# Reading a minibinder interface, swap by swap

A tryptophan on a helix near the C-terminus was the most distinctive residue of this site on the target, a DUF4429 domain-containing protein from Nocardioides. Its partner was a 63-residue minibinder with three helices. All the structures and binding outcomes below came from prediction, and none was measured.

Target sequence: MARTQLVGTNGRIDFTLDGLTFRRTKSEAEARGVERLHDVRWAQIDGATVGSTSTGKPVVLVRVAAAPTDLAGRHDPHAVKLKRSMTDEATEFVALVNDEIATRRRWDEAAEA

Starting binder: MNLSKEERKELVEETLKFLVGIFRETGDASLAYKAFEELEPFFNEAEQKYLGEMLEKRIKLYQ

Predicted structure:
């Protein structure tokens, strides 16, 4: 039942009440120039998709508002690569993220004083 | 006297965290729903709908 975590080959994404948390090993964080633990709030997240690397591995791609650039694969701080066998898990996790965003947008649209 | 829109959103989010916390601490969805029912009078109809949807979603997710 632990669909709130997606553990990849170069990092992990945790689904939390406040947003998504990206976790990397020390060596991976140093290679990317990012922190080992990187939090993104739901309000900053525009969506998620499943893509593929050039070698056919699934990649979960999270689009963050005002993210600085179209970085290629390993340099994207909001991308996590997965084993080829994890396509279903990636699809389910992306669906979970996108459903959360849609629910929050409906609330934002319906909100009143 | 009146909370701003942002303050209301924060109150709603904190209430959701509280309700989800009851479920996560006890494993008992009925306790979380009972607490939600007792808090409903403090929220308007749209806020109640959001809290209910999100609480249900979190309970299903964490089971």
């Amino acid at each position: 039942m632990a669909r709130t975590q997606l553990v990849g080959t170069n990092g992990r994404i945790d689904f939390t009440l406040d947003g998504l948390t990206f976790r990397r090993t020390k060596s991976e964080a140093e290679a990317r120039g990012v922190e080992r633990l990187h939090d993104v709030r739901w309000a900053q997240i525009d969506g998620a998709t499943v893509g593929s690397t050039s070698t056919g591995k699934p990649v979960v791609l999270v689009r963050v508002a005002a993210a600085p650039t179209d970085l290629a694969g390993r340099h994207d701080p909001h991308a996590v690569k997965l084993k080829r066998s994890m396509t279903d898990e990636a699809t389910e996790f992306v669906a979970l993220v996108n459903d959360e965003i849609a629910t929050r947008r409906r609330w934002d649209e319906a909100a009143e004083a | 006297m009146n909370l701003s829109k942002e303050e209301r959103k924060e109150l709603v989010e904190e209430t959701l965290k509280f309700l989800v916390g009851i479920f996560r601490e006890t494993g008992d969805a009925s306790l979380a729903y009972k607490a939600f029912e007792e808090l409903e009078p403090f929220f308007n109809e749209a806020e109640q709908k959001y809290l209910g949807e999100m609480l249900e979603k979190r309970i299903k997710l964490y089971q």

In the starting model, the binder's V12, E47 and Y50 surrounded that tryptophan, W107. Binder helices 1 and 3 formed salt bridges along the target helix and reached a nonpolar patch made of target F15, L17 and L96. Each mutant was made from the current lead, the best design up to that point, and compared with it.

## 1. E13L and R58V

When E13L and R58V were introduced, the predicted verdict was a large impairment. Binder E13, on helix 1, had paired with target R104, while binder R58, on helix 3, had paired with target E100 and leaned on L17. Neither nonpolar replacement could form a salt bridge. No reliable complex emerged, so the blame could not be divided.

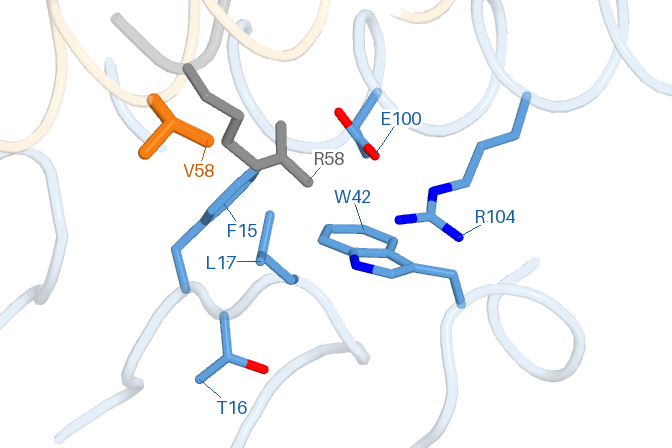
R58V is shown near target L17, E100 and R104, with the old side chain gray, the new one orange and target residues blue. Only one of the repeated predictions is pictured each time, with dashes for its possible hydrogen bonds; the discussion ignores those that don't recur across predictions.

## 2. E13R and E53D

Computed against the current lead, E13R with E53D was strongly negative for binding. The binder's E13 and E53 had formed salt bridges with target R104 and R106, respectively. Arginine might have repelled R104, and the shorter aspartate might have fallen short of R106, but the binder's placement was too uncertain to check either idea.

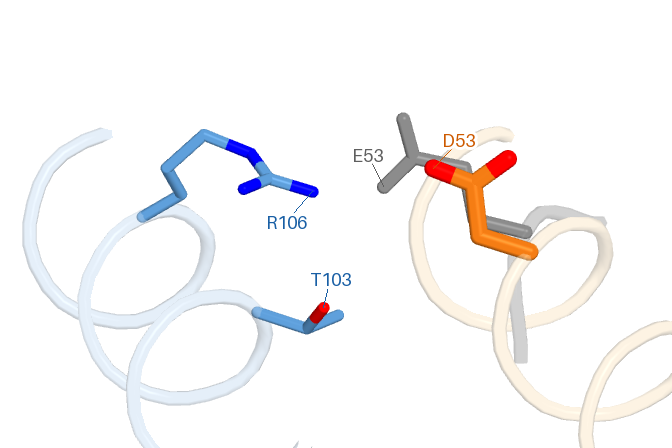
E53D is shown beside target T103 and R106.

## 3. A46P and R58Y

With A46P and R58Y in place, the binder was predicted to bind far better, and this mutant became the current lead. Binder R58 had paired with target E100 but sat near the like charge of R104. Tyrosine removed that repulsion, hydrogen-bonded to E100 and lay against target F15 and L17. Binder L16, Y50 and M54 also gained contacts.

Binder P46, at the start of helix 3 where proline is often tolerated, only grazed target W107 and A110. The contacts made tyrosine the likelier explanation, although the swaps were not tested separately.

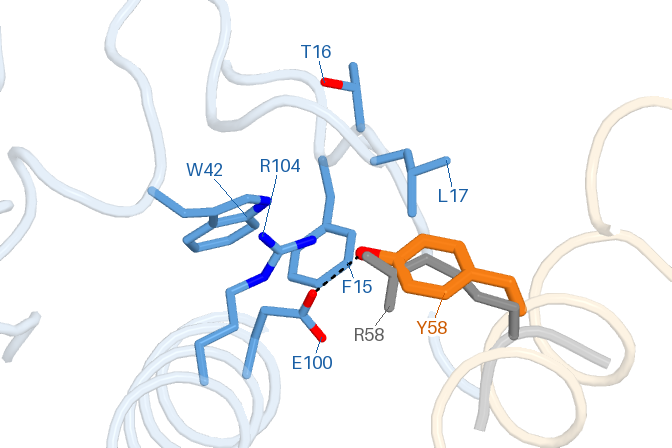
R58Y is shown among target F15, L17, E100 and R104.

## 4. Y50T and M54D

Once Y50T and M54D were introduced, the modelled verdict was severe impairment. On binder helix 3, Y50 had covered target T103 and W107, and M54 had rested against T103 and R104. The mutant could not be placed with confidence. Threonine offered much less surface, and aspartate probably put a charge where shedding water was costly.

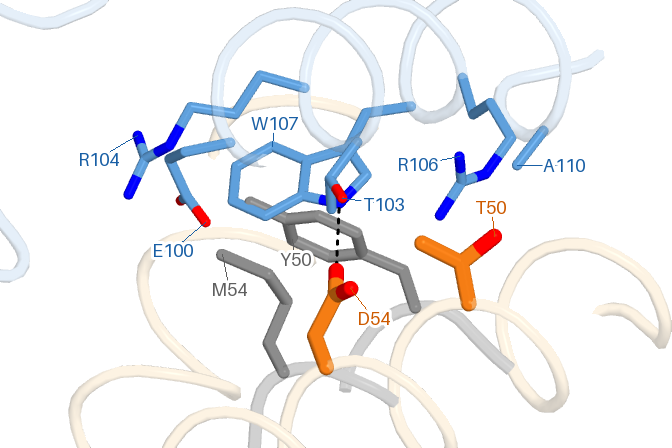
M54D and Y50T are shown facing target T103, R104 and W107.

## 5. K9E, E47P and Y62F

The computed comparison for K9E, E47P and Y62F came out strongly negative. Reversing the charge of binder K9 removed its salt bridges to target D108 and E112, and proline at binder position 47 gave up the contact with target W107. Binder F62 settled against target T4 and L17 where tyrosine had made only glancing contact, but any benefit seemed to be outweighed.

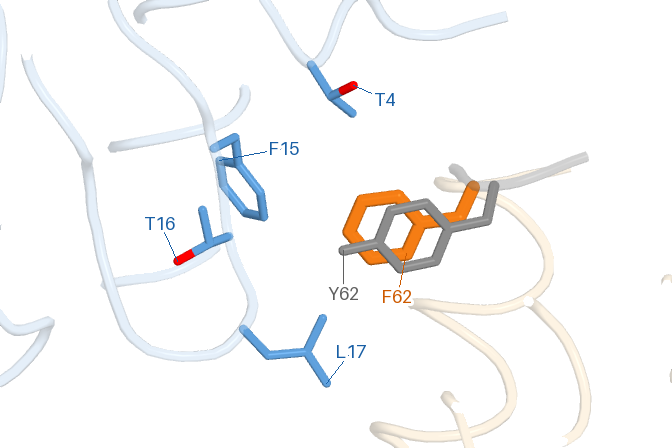
Y62F is shown near target T4, F15, T16 and L17.

## 6. P46V, E56P and Y58R

Carrying P46V, E56P and Y58R, the binder was expected to bind far worse. Binder V46 made fuller contact around target W107. However, restoring binder R58 lost the contact with target F15 and returned a positive charge to the vicinity of R104. Binder position 56 had no lasting target contact, but proline lacks a backbone NH and may have distorted helix 3.

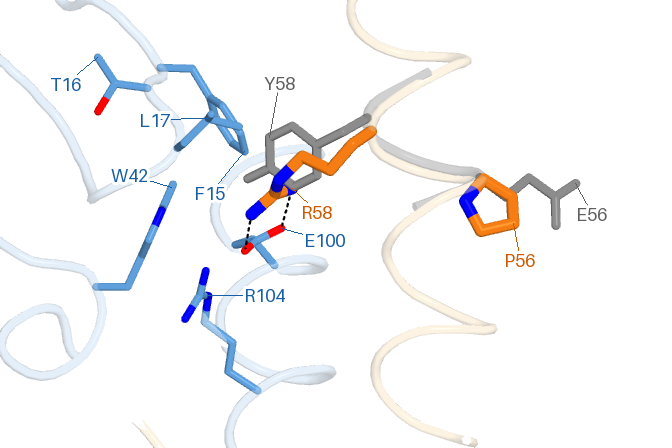
Y58R and E56P are shown with target F15, L17, E100 and R104.

## 7. K9A and K17M

When K9A and K17M were made, the prediction was a large loss of binding. Both swaps removed positive charges from binder helix 1. Alanine lost the salt bridges to target D108 and E112, while methionine traded the bridge to target D18 for contact with L17. The added nonpolar contact apparently could not replace the charge pairing.

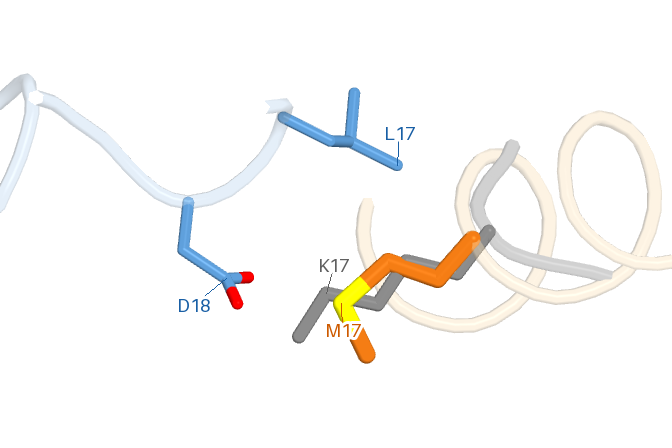
K17M is shown next to target L17 and D18.

## 8. Y33E and G52A

Computed against the current lead, Y33E with G52A was essentially flat, and neither swap was kept. Binder positions 33, on helix 2, and 52, on helix 3, had no persistent contact with the target before or after. That probably explained why even exchanging a ring for a charge mattered so little.

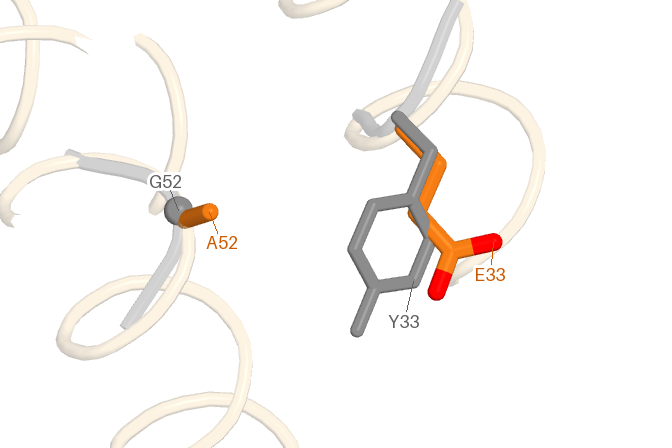
Y33E and G52A are shown with no target residue close enough to draw.

## 9. Q48I and Y58W

With Q48I and Y58W in place, the binder was predicted to bind better, and both swaps were carried forward. Binder W58 preserved the contacts with target F15, L17 and E100, including the hydrogen bond to E100, and also reached T16. The larger ring plausibly covered the patch more fully while still offering a donor. Binder I48 stayed off the interface, although it could have contributed through the fold.

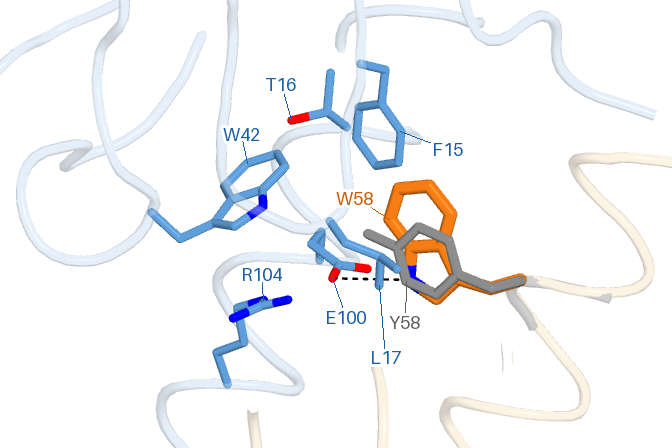
Y58W is shown against target F15, T16, L17 and E100.

## 10. K5H and Y50L

When K5H and Y50L were introduced, the computed verdict was a large impairment. Binder K5 had hydrogen-bonded to the backbone of target E112, whereas histidine merely brushed D108 and A111. Binder L50 still met target T103 and W107, so the contacts showed no obvious loss there. A branched side chain may nevertheless have matched the tryptophan less well than a flat ring.

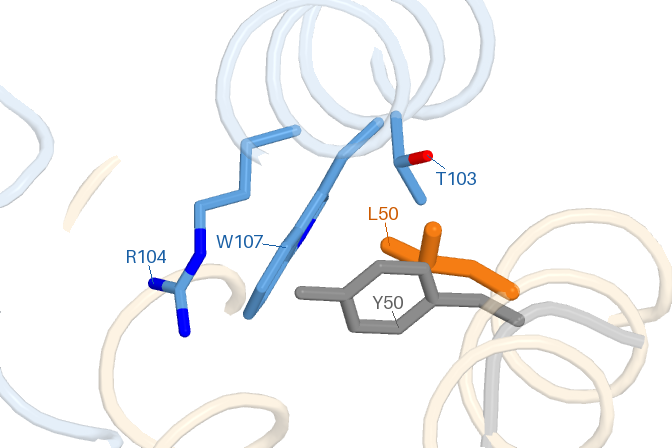
Y50L is shown beside target T103, R104 and W107.

## 11. Y50F, E53S and L61H

Modelled against the current lead, Y50F, E53S and L61H were strongly negative for binding. Each cost binder helix 3 something. F50, lacking the hydroxyl, kept target W107 but lost T103, and S53 lost the salt bridge to target R106. H61 retained target F15 but left T4 and L96, suggesting that a polar ring suited this patch poorly.

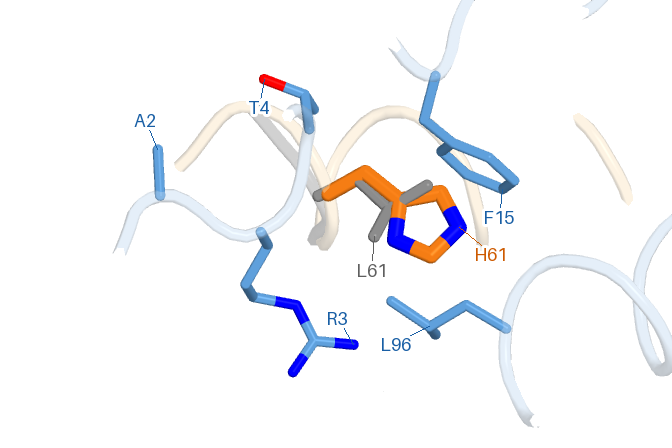
L61H is shown among target T4, F15 and L96.

## 12. E6K, E14I and F43M

With E6K, E14I and F43M, the binder was expected to bind better, and the mutant became the current lead. Binder positions 6 and 14 lay on helix 1, and 43 lay in a loop. None engaged the target steadily before or after, so contacts did not explain the gain. A less negative binder may have suited the site's acidic residues, or the fold may have benefited.

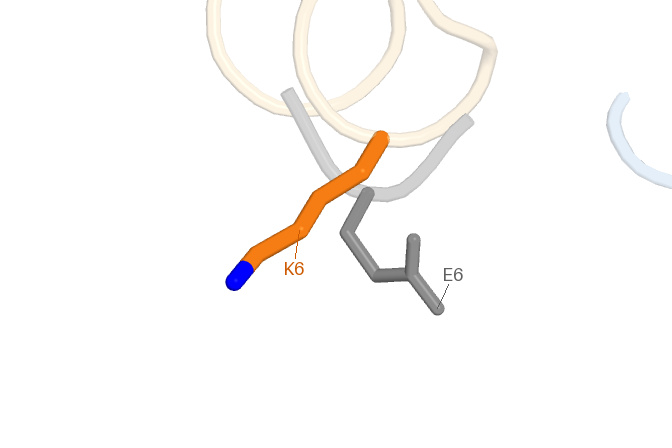
E6K is shown with no target residue near enough to appear.

## 13. E47Q and M54R

Once E47Q and M54R were made, the predicted verdict was severe impairment. Binder Q47 remained against target W107. Binder R54 kept methionine's contact with target T103 and formed a salt bridge to E100, but it also approached the positive R104. Meanwhile, binder W58 lost its hydrogen bond to target E100. The new bridge seemed to come at the price of repulsion and disturbed neighbors.

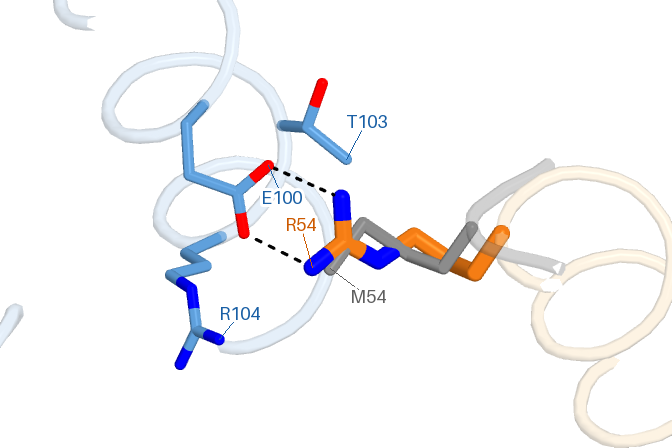
M54R is shown near target E100, T103 and R104.

## 14. K9Y and V20P

Computed against the current lead, K9Y with V20P was negative for binding. Binder Y9 gave up the salt bridges to target D108 and E112, but hydrogen-bonded to D108 and lay against W107, which may have softened the loss. Binder P20 touched target L17 as valine had, though it could have strained helix 1.

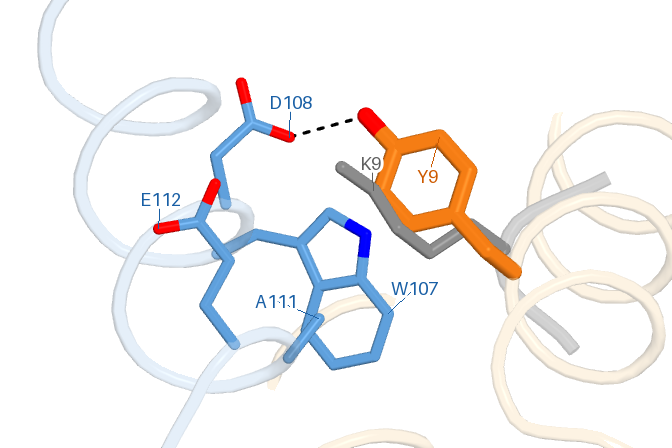
K9Y is shown with target W107, D108, A111 and E112.

## 15. L16Y and M54N

With L16Y and M54N in place, predicted binding was far worse. Binder L16 had rested on target L17, and binder M54 on target E100 and T103. Tyrosine may have crowded the first spot, while the shorter, polar asparagine may have underfilled the second. The prediction gave no trustworthy arrangement in which to examine either.

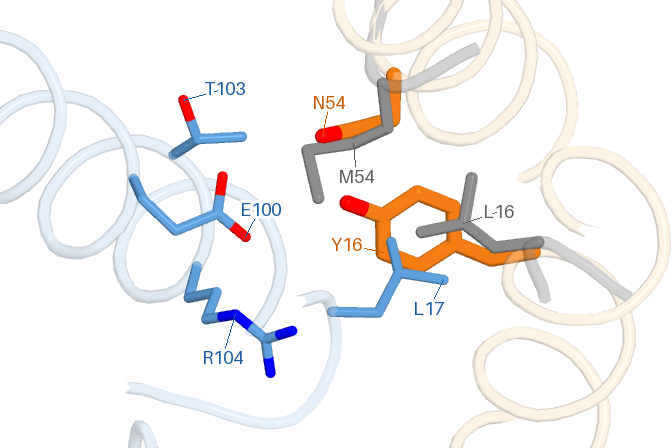
M54N and L16Y are shown with target L17, E100, T103 and R104.

## 16. Y50M and Y62H

When Y50M and Y62H were introduced, the modelled verdict was a large impairment. Binder M50 retained target T103 and W107 and even reached R106, while binder H62 lost only a faint contact with target T4. Elsewhere, binder K9 lost its bridge to target E112. Flexible methionine perhaps positioned the binder less well than tyrosine's rigid ring.

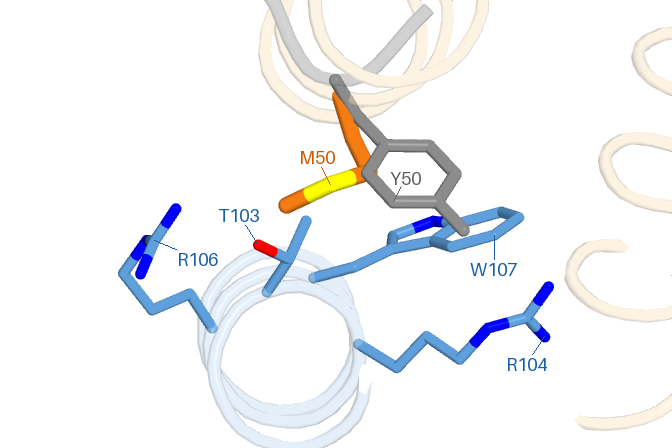
Y50M is shown facing target T103, R106 and W107.

## 17. K9H and Y50I

The computed outcome for K9H with Y50I was strongly negative. Binder H9, probably mostly uncharged, touched target W107 and hydrogen-bonded to D108 but made none of lysine's salt bridges. Binder I50 kept target W107 and lost T103, and binder E47 also slipped off the tryptophan. Weaker charge pairing and a poorer fit could both have contributed.

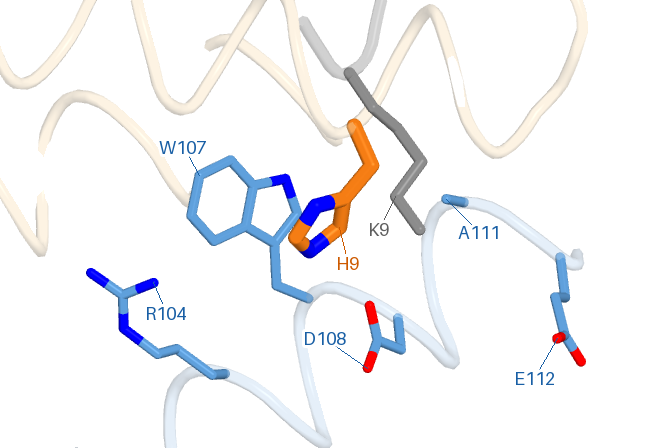
K9H is shown near target W107, D108 and E112.

## 18. L16F, K57R and L61D

Bearing L16F, K57R and L61D, the binder was expected to bind far worse. Binder F16 still met target L17. Binder R57 kept the salt bridge to target E100 and exchanged the one to D99 for hydrogen bonds. The clearest loss was at binder position 61, where aspartate abandoned target F15 and L96, as might be expected of a charge facing a nonpolar surface.

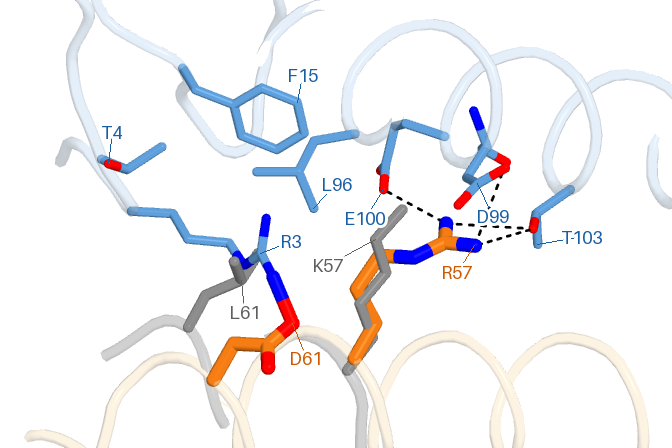
K57R and L61D are shown with target F15, L96, D99 and E100.

## 19. K9G and L61F

When K9G and L61F were made, the prediction was a large impairment. Binder F61 kept target F15 and L96 and added A2 and T4, whereas binder G9 lost the bridges to target D108 and E112. Glycine also tends to loosen helices, making it the likelier cause, although a cost from the bulkier phenylalanine could not be excluded.

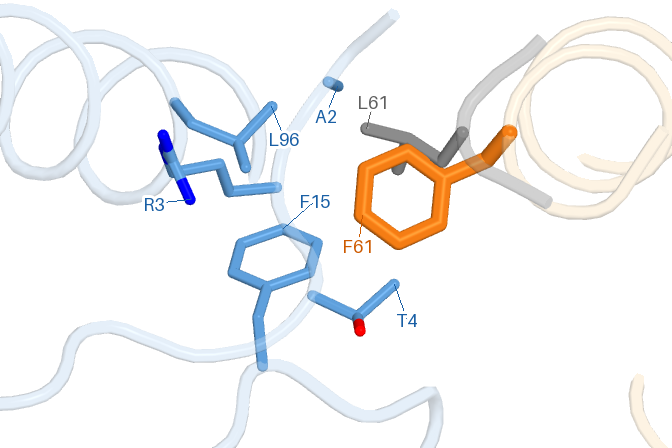
L61F is shown among target A2, T4, F15 and L96.

## What the target wanted from a binder

Mutant 12 was the best design overall, with a confidently modelled interface and far better predicted binding than the start. It carried E6K, E14I, F43M, A46P, Q48I and R58W, the last by way of tyrosine.

Final binder: MNLSKKERKELVEITLKFLVGIFRETGDASLAYKAFEELEPFMNEPEIKYLGEMLEKWIKLYQ

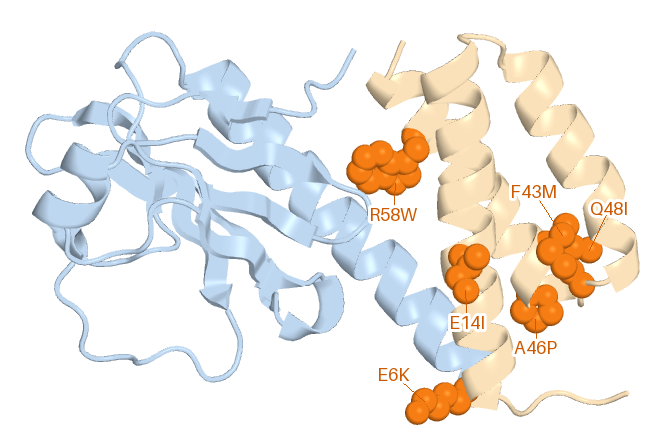
The final complex is shown with the target pale blue, the binder pale orange and side chains that differ from the start as orange spheres.

The predictions favored a large, neutral aromatic residue at binder position 58, covering target F15 and L17 while hydrogen-bonding to E100. Along the same helix, they favored tyrosine at 50 against target T103 and W107, methionine at 54 against target T103, and leucine at 61 against target F15 and L96. Binder V12 and E47 flanked the target tryptophan, and the nonpolar L16 and V20 of the binder met target L17.

Around this center, the preferred designs set lysines opposite acids: binder K9 faced target D108 and E112, binder K17 faced target D18, and binder K57 faced target D99 and E100. Every mutant that replaced binder K9, Y50, M54 or L61 fared worse, though always alongside other swaps.

The predictions argued against positive charge near target R104, polar side chains at binder positions 54 and 61, and prolines deep within helices. They also showed that new contacts alone did not guarantee a better design, especially when a salt bridge or a close fit was lost elsewhere.